Interviewer: The target is FlgN, a protein from Gammaproteobacteria, with this sequence: MAVTNNRLLLELEKYRREINREIINPVIPELSLEDLKPLLSMVAHTRAAYISELLDIASLSPNSVPSADQIKQLRNCRETFDELVAAVNALETVIQRDYLDVKTTQRNS

The starting design is a minibinder of 73 residues: NSEEEEESGSEEEEEEERKRNMKRFLIVFLRVAPVPLTPEQLKRLLSYVEEFQKASPEGQEKIIEQAEEEFLN

Predicted structure:
């Protein structure tokens, strides 16, 4: 019967969640919407830096190809954005797996 | 004693539902973060945040669904 195997898997998942919560809670006691609002600003600034770099390159070389240094700078901007997206995905997993606590809306009514 | 029985059980269920809704909404927020939003879309997203914090659990579920449809398809 598969019930015993299912219980072992559930116990392992519970243990994994407990360990992750023990490690994460001292760093992030409760995640709130206020904690995430700066993230929107940070992503927008990173995107703006990427677009600004592209437009600067175009302005300096209006009918020619960008230099290797210009492309390197543009790539750094893109890689910065990709890293932020990867971090956002990691945080999503942490929330989906219940590895941290969230602050609920105030219920004093 | 009906107040204590109904409100105690209902408050615990409501709090669990609000916690589940908050986790769902935070996930929507994170999935929207890398999306190139117009200033109007950003204002709407922040308006959803304000409405979510004031809404009942049923209202929160509707806000989550609206945000998913609008920003995540």
């Amino acid at each position: 019967m598969a019930v015993t195997n299912n219980r072992l898997l559930l116990e392992l998942e519970k243990y994994r969640r407990e360990i992750n919560r023990e490690i994460i809670n001292p760093v992030i006691p409760e995640l709130s919407l206020e904690d995430l609002k700066p993230l929107l600003s940070m992503v927008a600034h990173t995107r703006a830096a990427y677009i600004s770099e592209l437009l600067d390159i175009a302005s300096l070389s209006p009918n020619s190809v960008p230099s290797a240094d210009q492309i390197k700078q543009l790539r750094n901007c893109r890689e910065t954005f990709d890293e932020l997206v990867a971090a956002v995905n990691a945080l999503e997993t942490v929330i989906q797996r219940d590895y941290l606590d969230v602050k609920t809306t105030q219920r004093n009514s | 004693n009906s107040e204590e029985e109904e409100e105690s059980g209902s408050e615990e269920e409501e709090e669990e539902e609000r916690k589940r809704n908050m986790k769902r909404f935070l996930i929507v927020f994170l999935r929207v973060a890398p999306v190139p939003l117009t200033p109007e879309q950003l204002k709407r997203l922040l308006s959803y945040v304000e409405e979510f914090q004031k809404a009942s659990p049923e209202g929160q579920e509707k806000i989550i669904e609206q945000a998913e449809e609008e920003f995540l398809n």

Where do they meet?

Designer: Mostly along the binder's first helix. It covers a hydrophobic patch on the target that includes L33, L36, L40, V88, L91 and I95, bordered by the charged R47, E92 and D98 and by a loop carrying V102 and T104. The binder's second helix adds contacts alongside. Nothing here is measured in a lab; the structures and outcomes are all computed predictions.

Interviewer: The starting design is the current lead, and the first round tries L45A in its second helix. What happens?

Designer: Predicted binding is about the same. Binder L45 rests against target L40, and the shorter alanine loses that contact, so it appears dispensable. A replacement is kept only when it brings a predicted gain, so L45 stays.

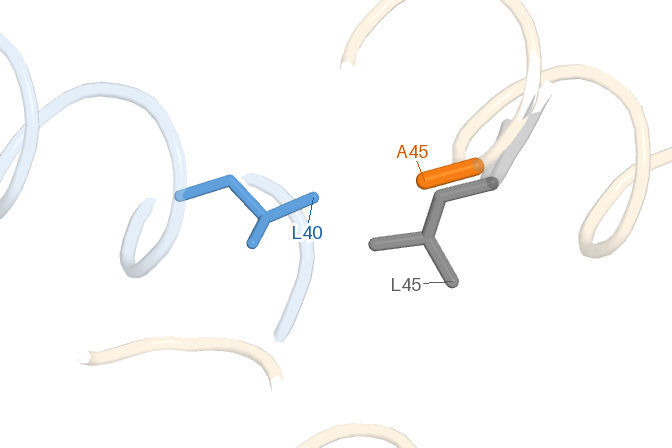
L45A is shown near target L40, with the old side chain in gray, the new one in orange and target residues in blue. Throughout, dashed lines are the polar contacts of just the one model drawn; the text counts only contacts that most of the models share.

Interviewer: What about E11P, in the binder's first helix?

Designer: There is no real predicted change. Neither glutamate nor proline keeps a contact with the target. Proline usually disturbs a helix, but any disturbance here seems to spare the binding surface.

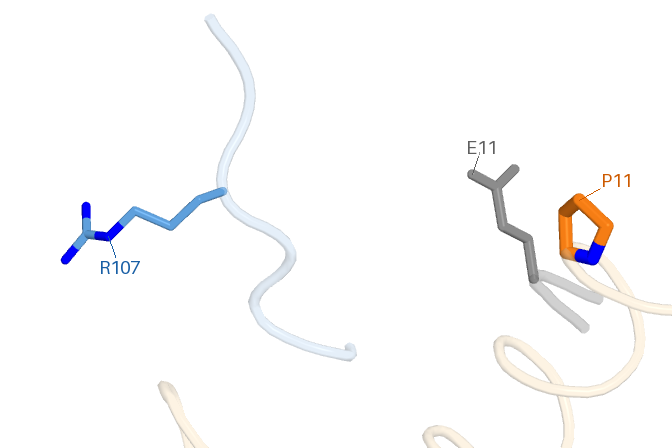
E11P is shown with target R107.

Interviewer: And L30F, farther along that helix?

Designer: A large predicted loss. Binder L30 nestles among target L36, V88, L91 and E92. With phenylalanine, the binder cannot be placed reliably, so there are no new contacts to read. The ring is still hydrophobic, which suggests that its bulk or rigid shape is the trouble.

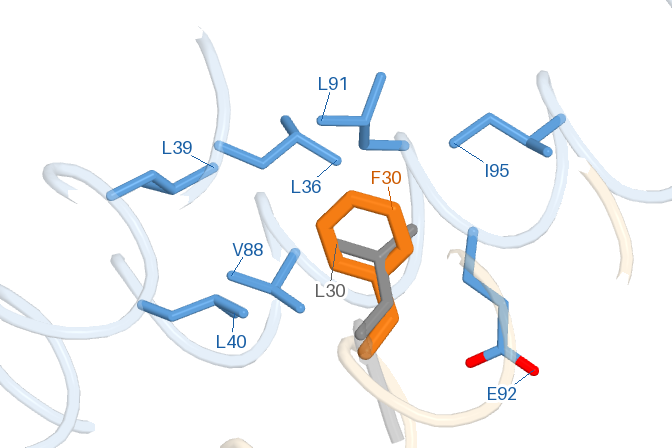
L30F is shown among target L36, V88, L91 and E92.

Interviewer: How does L30Q fare at the same position?

Designer: Predicted binding is much weaker, and the binder's placement is again uncertain. Glutamine is nearer leucine's size, but it would put a polar amide against target L36, V88 and L91. I infer that this pocket needs both a suitable shape and a nonpolar surface.

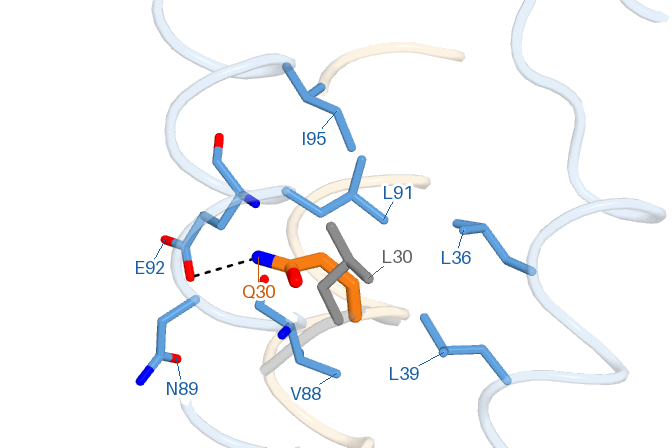
L30Q is shown with target L36, V88, L91 and E92.

Interviewer: The next round is E11Y. What does that do?

Designer: It leaves predicted binding essentially level. Tyrosine offers a broad aromatic face, yet it finds no lasting partner on the target, just like the glutamate it replaces.

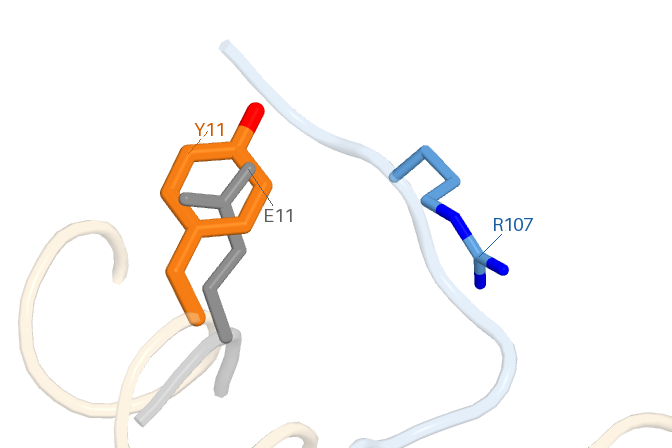
E11Y is drawn with target R107.

Interviewer: What comes of A33G, late in the binder's first helix?

Designer: The predicted loss is large. Binder A33 only grazes target L40, V43 and R47, and the glycine version has no trustworthy bound arrangement. Such light contacts hardly explain the drop. Glycine's flexibility may loosen the helix, or the missing methyl group may matter more than it appears to.

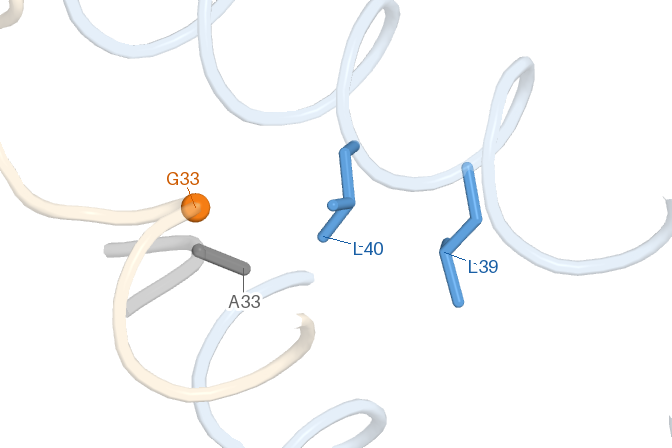
A33G is shown beside target L39 and L40.

Interviewer: And Q53S, in the binder's second helix?

Designer: The prediction hardly moves. Binder Q53 lies against target L33 and T105, while serine holds on to neither. Those contacts seem to contribute little.

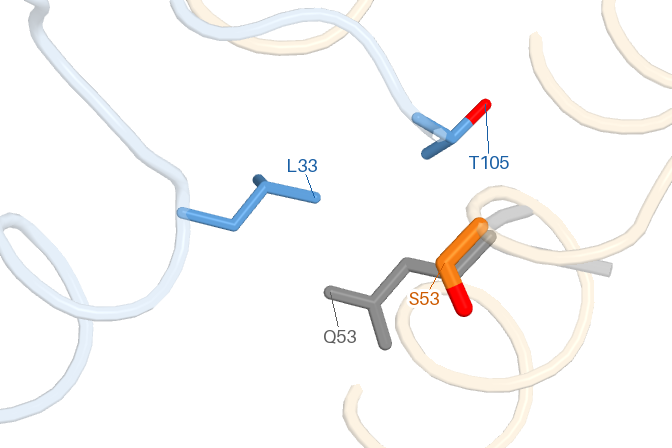
Q53S is shown with target L33 and T105.

Interviewer: What if the replacement is Q53K?

Designer: Predicted binding again holds steady. Lysine trades the glutamine's contacts for a salt bridge to target E34, and binder E50 gains one to target K37. But the new lysine also sits near that same positive K37, so attraction and repulsion may cancel. The current lead keeps Q53.

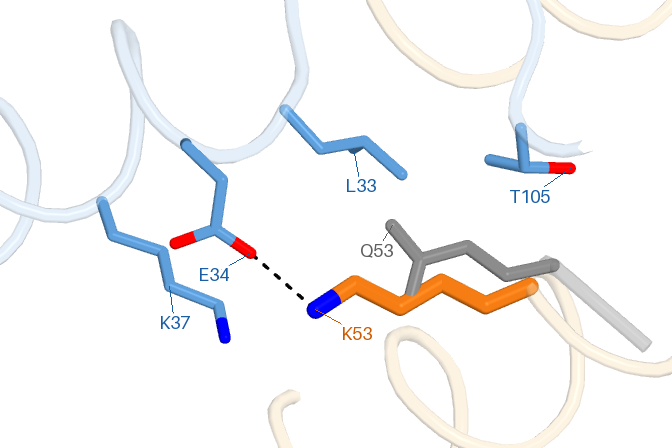
Q53K is shown with target L33, E34, K37 and T105.

Interviewer: Back in the binder's first helix, how does I27R do?

Designer: It makes predicted binding weaker. Binder I27 leans on target E92, I95 and Q96. Arginine might in principle pair with E92, but no dependable arrangement emerges. Isoleucine's compact hydrocarbon probably fits better against I95 and the carbon stems of its polar neighbours.

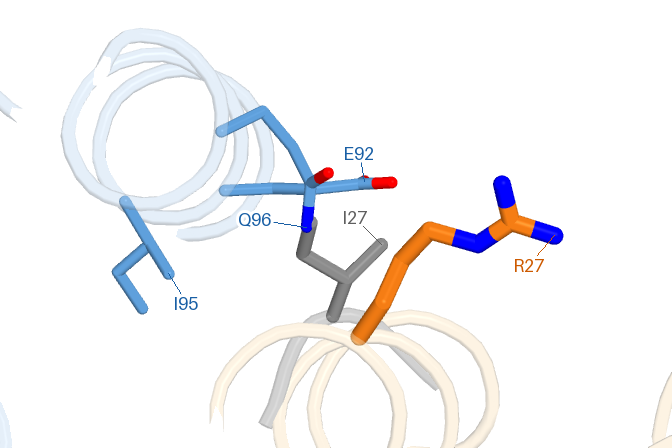
I27R is shown against target E92, I95 and Q96.

Interviewer: What happens with L30P?

Designer: Predicted binding is weaker. The leucine that fits against target L36, V88, L91 and E92 is gone, and the binder's position becomes unclear. Proline probably underfills the pocket and strains the helix, since it lacks a backbone amide hydrogen. The contacts do not explain why it costs less than phenylalanine or glutamine.

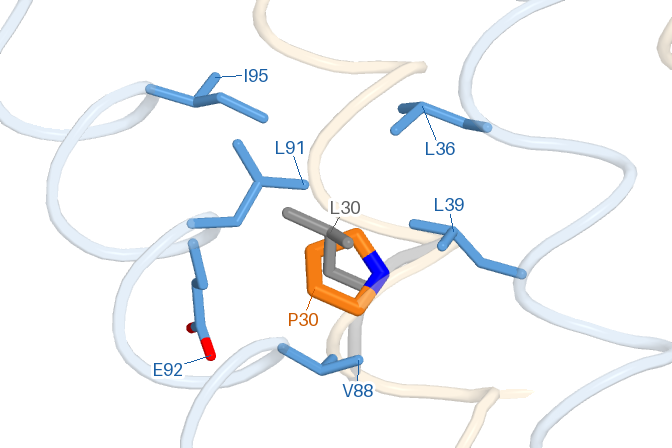
L30P is shown among target L36, V88, L91 and E92.

Interviewer: And a negative charge at binder position 27, I27D?

Designer: That brings a large predicted loss, with the binding geometry unresolved. Like arginine, aspartate gives up the hydrophobic side chain facing target I95. It may cost more because it also brings negative charge near target E92 and is a poor helix former.

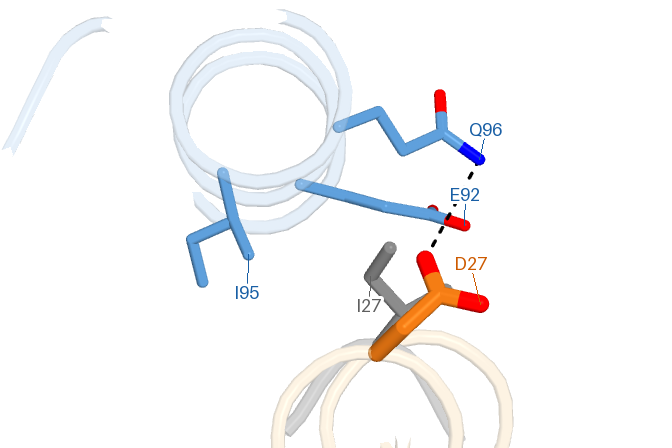
I27D is shown with target E92, I95 and Q96.

Interviewer: How about V49Q, in the binder's second helix?

Designer: Predicted binding is effectively unchanged. Binder V49 only brushes target L33 and K37. The longer glutamine rests on L33 and hydrogen bonds to K37, and binder F29 also picks up a contact with target L33. Extra contacts need not add strength, perhaps because a hydrogen bond at the rim merely replaces one to water.

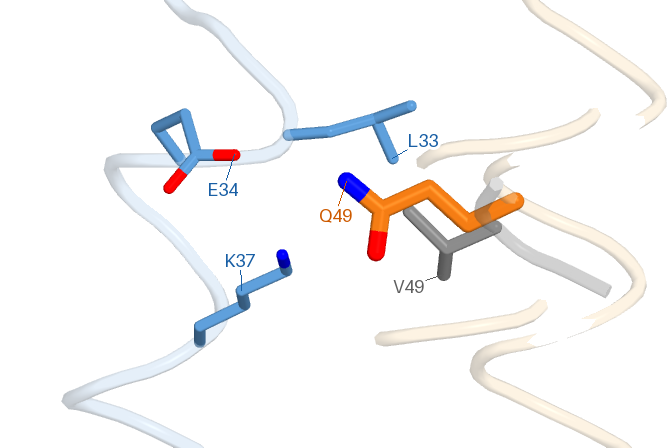
V49Q is shown with target L33, E34 and K37.

Interviewer: What does E11Q do?

Designer: It makes no appreciable difference to the prediction. Glutamine removes the negative charge and, like glutamate, forms no persistent contact with the target. With proline and tyrosine also tolerated, binder position 11 appears to lie outside the working interface.

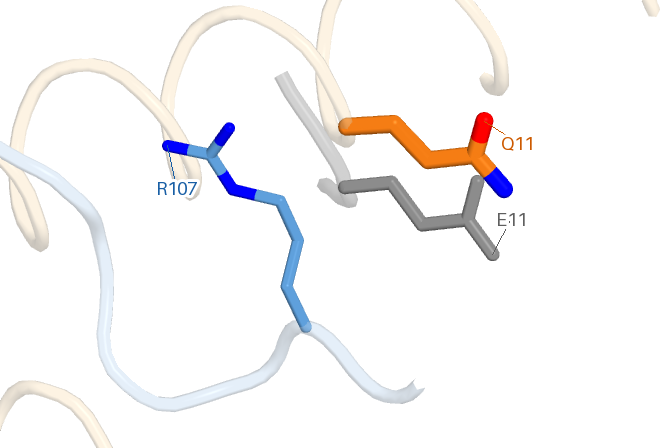
E11Q is drawn with target R107.

Interviewer: And L42N, in the binder's second helix?

Designer: The result is neither a predicted gain nor a loss. Binder L42 just reaches target L40, and the polar asparagine loses even that. So marginal a contact probably carries little weight.

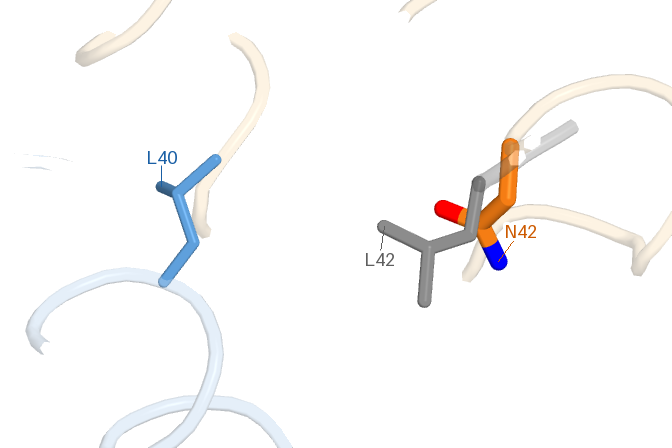
L42N is shown near target L40.

Interviewer: This round tries Q60L, in the binder's third helix. How does it fare?

Designer: It gives a predicted loss. Binder Q60 makes only a glancing contact with target T105, and the leucine version cannot be positioned with confidence, so the contacts leave this unexplained. The starting design remains the current lead.

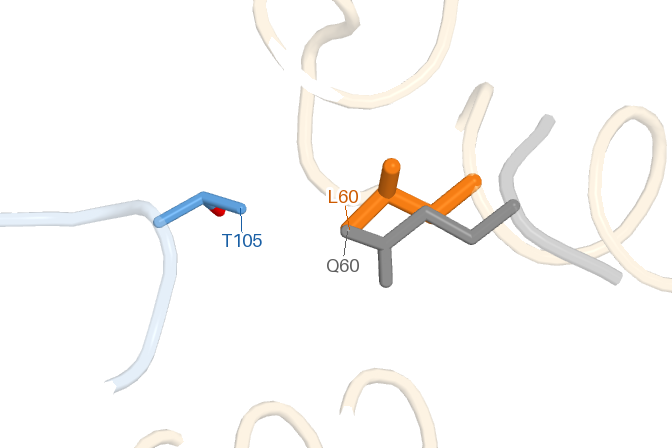
Q60L is shown with target T105.

Interviewer: What about P34K, at the end of the binder's first helix?

Designer: Predicted binding is much stronger, and this becomes the current lead. Binder P34 offers only a backbone hydrogen bond to target R47. Lysine keeps that bond, lies against target V85 and V88, hydrogen bonds to N89 and forms a salt bridge with E92. Its long carbon stem seems to suit the valines while its charged tip reaches the polar residues. Removing proline may help the helix too, though this replacement cannot separate those effects.

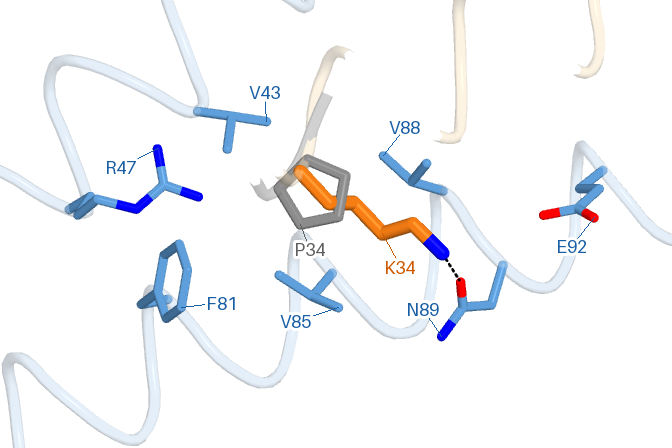
P34K is shown with target R47, V85, V88, N89 and E92.

Interviewer: With binder K34 carried forward, what does R31L do in the same helix?

Designer: Against the current lead, it is a large predicted loss. Binder R31 both rests on target E92 and forms a salt bridge with it. Leucine still touches E92 but cannot pair with its charge. That suggests the salt bridge is what matters here, even with binder K34 nearby, so R31 stays.

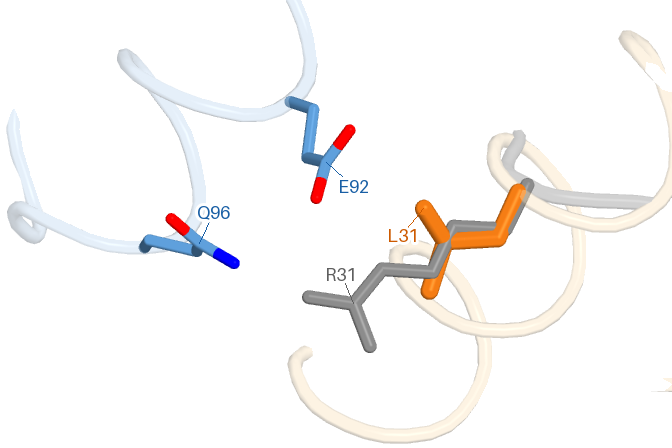
R31L is shown with target E92 and Q96.

Interviewer: And L26M, also in the binder's first helix?

Designer: There is a predicted gain, and the replacement joins K34 in the current lead. Binder L26 touches target L31, L33, L36, I95 and V102. Methionine keeps all of them and reaches target S32 as well. Its longer, more flexible side chain probably follows this surface more closely while staying hydrophobic.

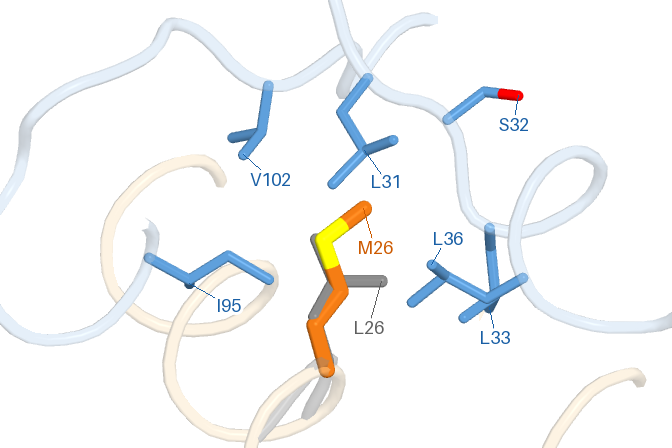
L26M is shown among target L31, S32, L33, L36, I95 and V102.

Interviewer: Which design comes out best overall?

Designer: The one carrying P34K and L26M. Its predicted binding is much stronger than the starting design's, and its interface is modelled with confidence. Its sequence is: NSEEEEESGSEEEEEEERKRNMKRFMIVFLRVAKVPLTPEQLKRLLSYVEEFQKASPEGQEKIIEQAEEEFLN

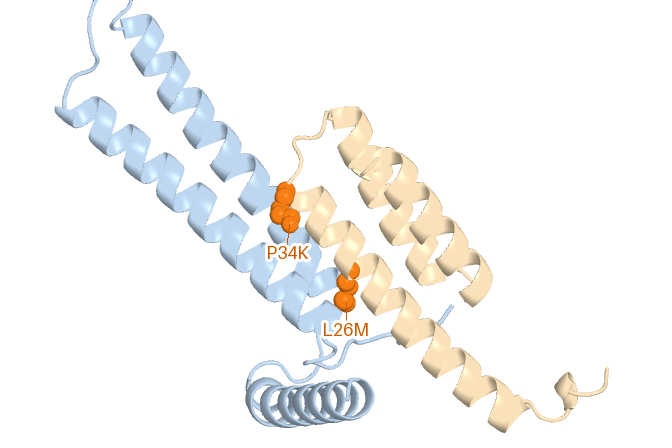
The whole final complex is shown with the target in pale blue, the binder in pale orange and the side chains from L26M and P34K as orange spheres.

Interviewer: So what does this target want from a binder?

Designer: The predictions favor a helix with a well-fitted hydrophobic face. At binder position 26, methionine does better than leucine against target L31, L33, L36, I95 and V102. Binder position 27 prefers isoleucine to either charge tried, and position 30 prefers leucine in the pocket lined by target L36, V88 and L91. Beside that face, they favor long, positive side chains: binder R31 pairs with target E92, and binder K34 reaches the same glutamate while covering target V85 and V88. Binder M22, K23, F25 and F29 also line the interface, but their preferences are untested.

The predictions argue against phenylalanine, glutamine or proline at binder position 30, a charge at 27, losing the positive charge at 31, glycine at 33 and leucine at 60. Binder positions 11, 42, 45, 49 and 53 tolerate every replacement tried, though none of those brings a predicted gain.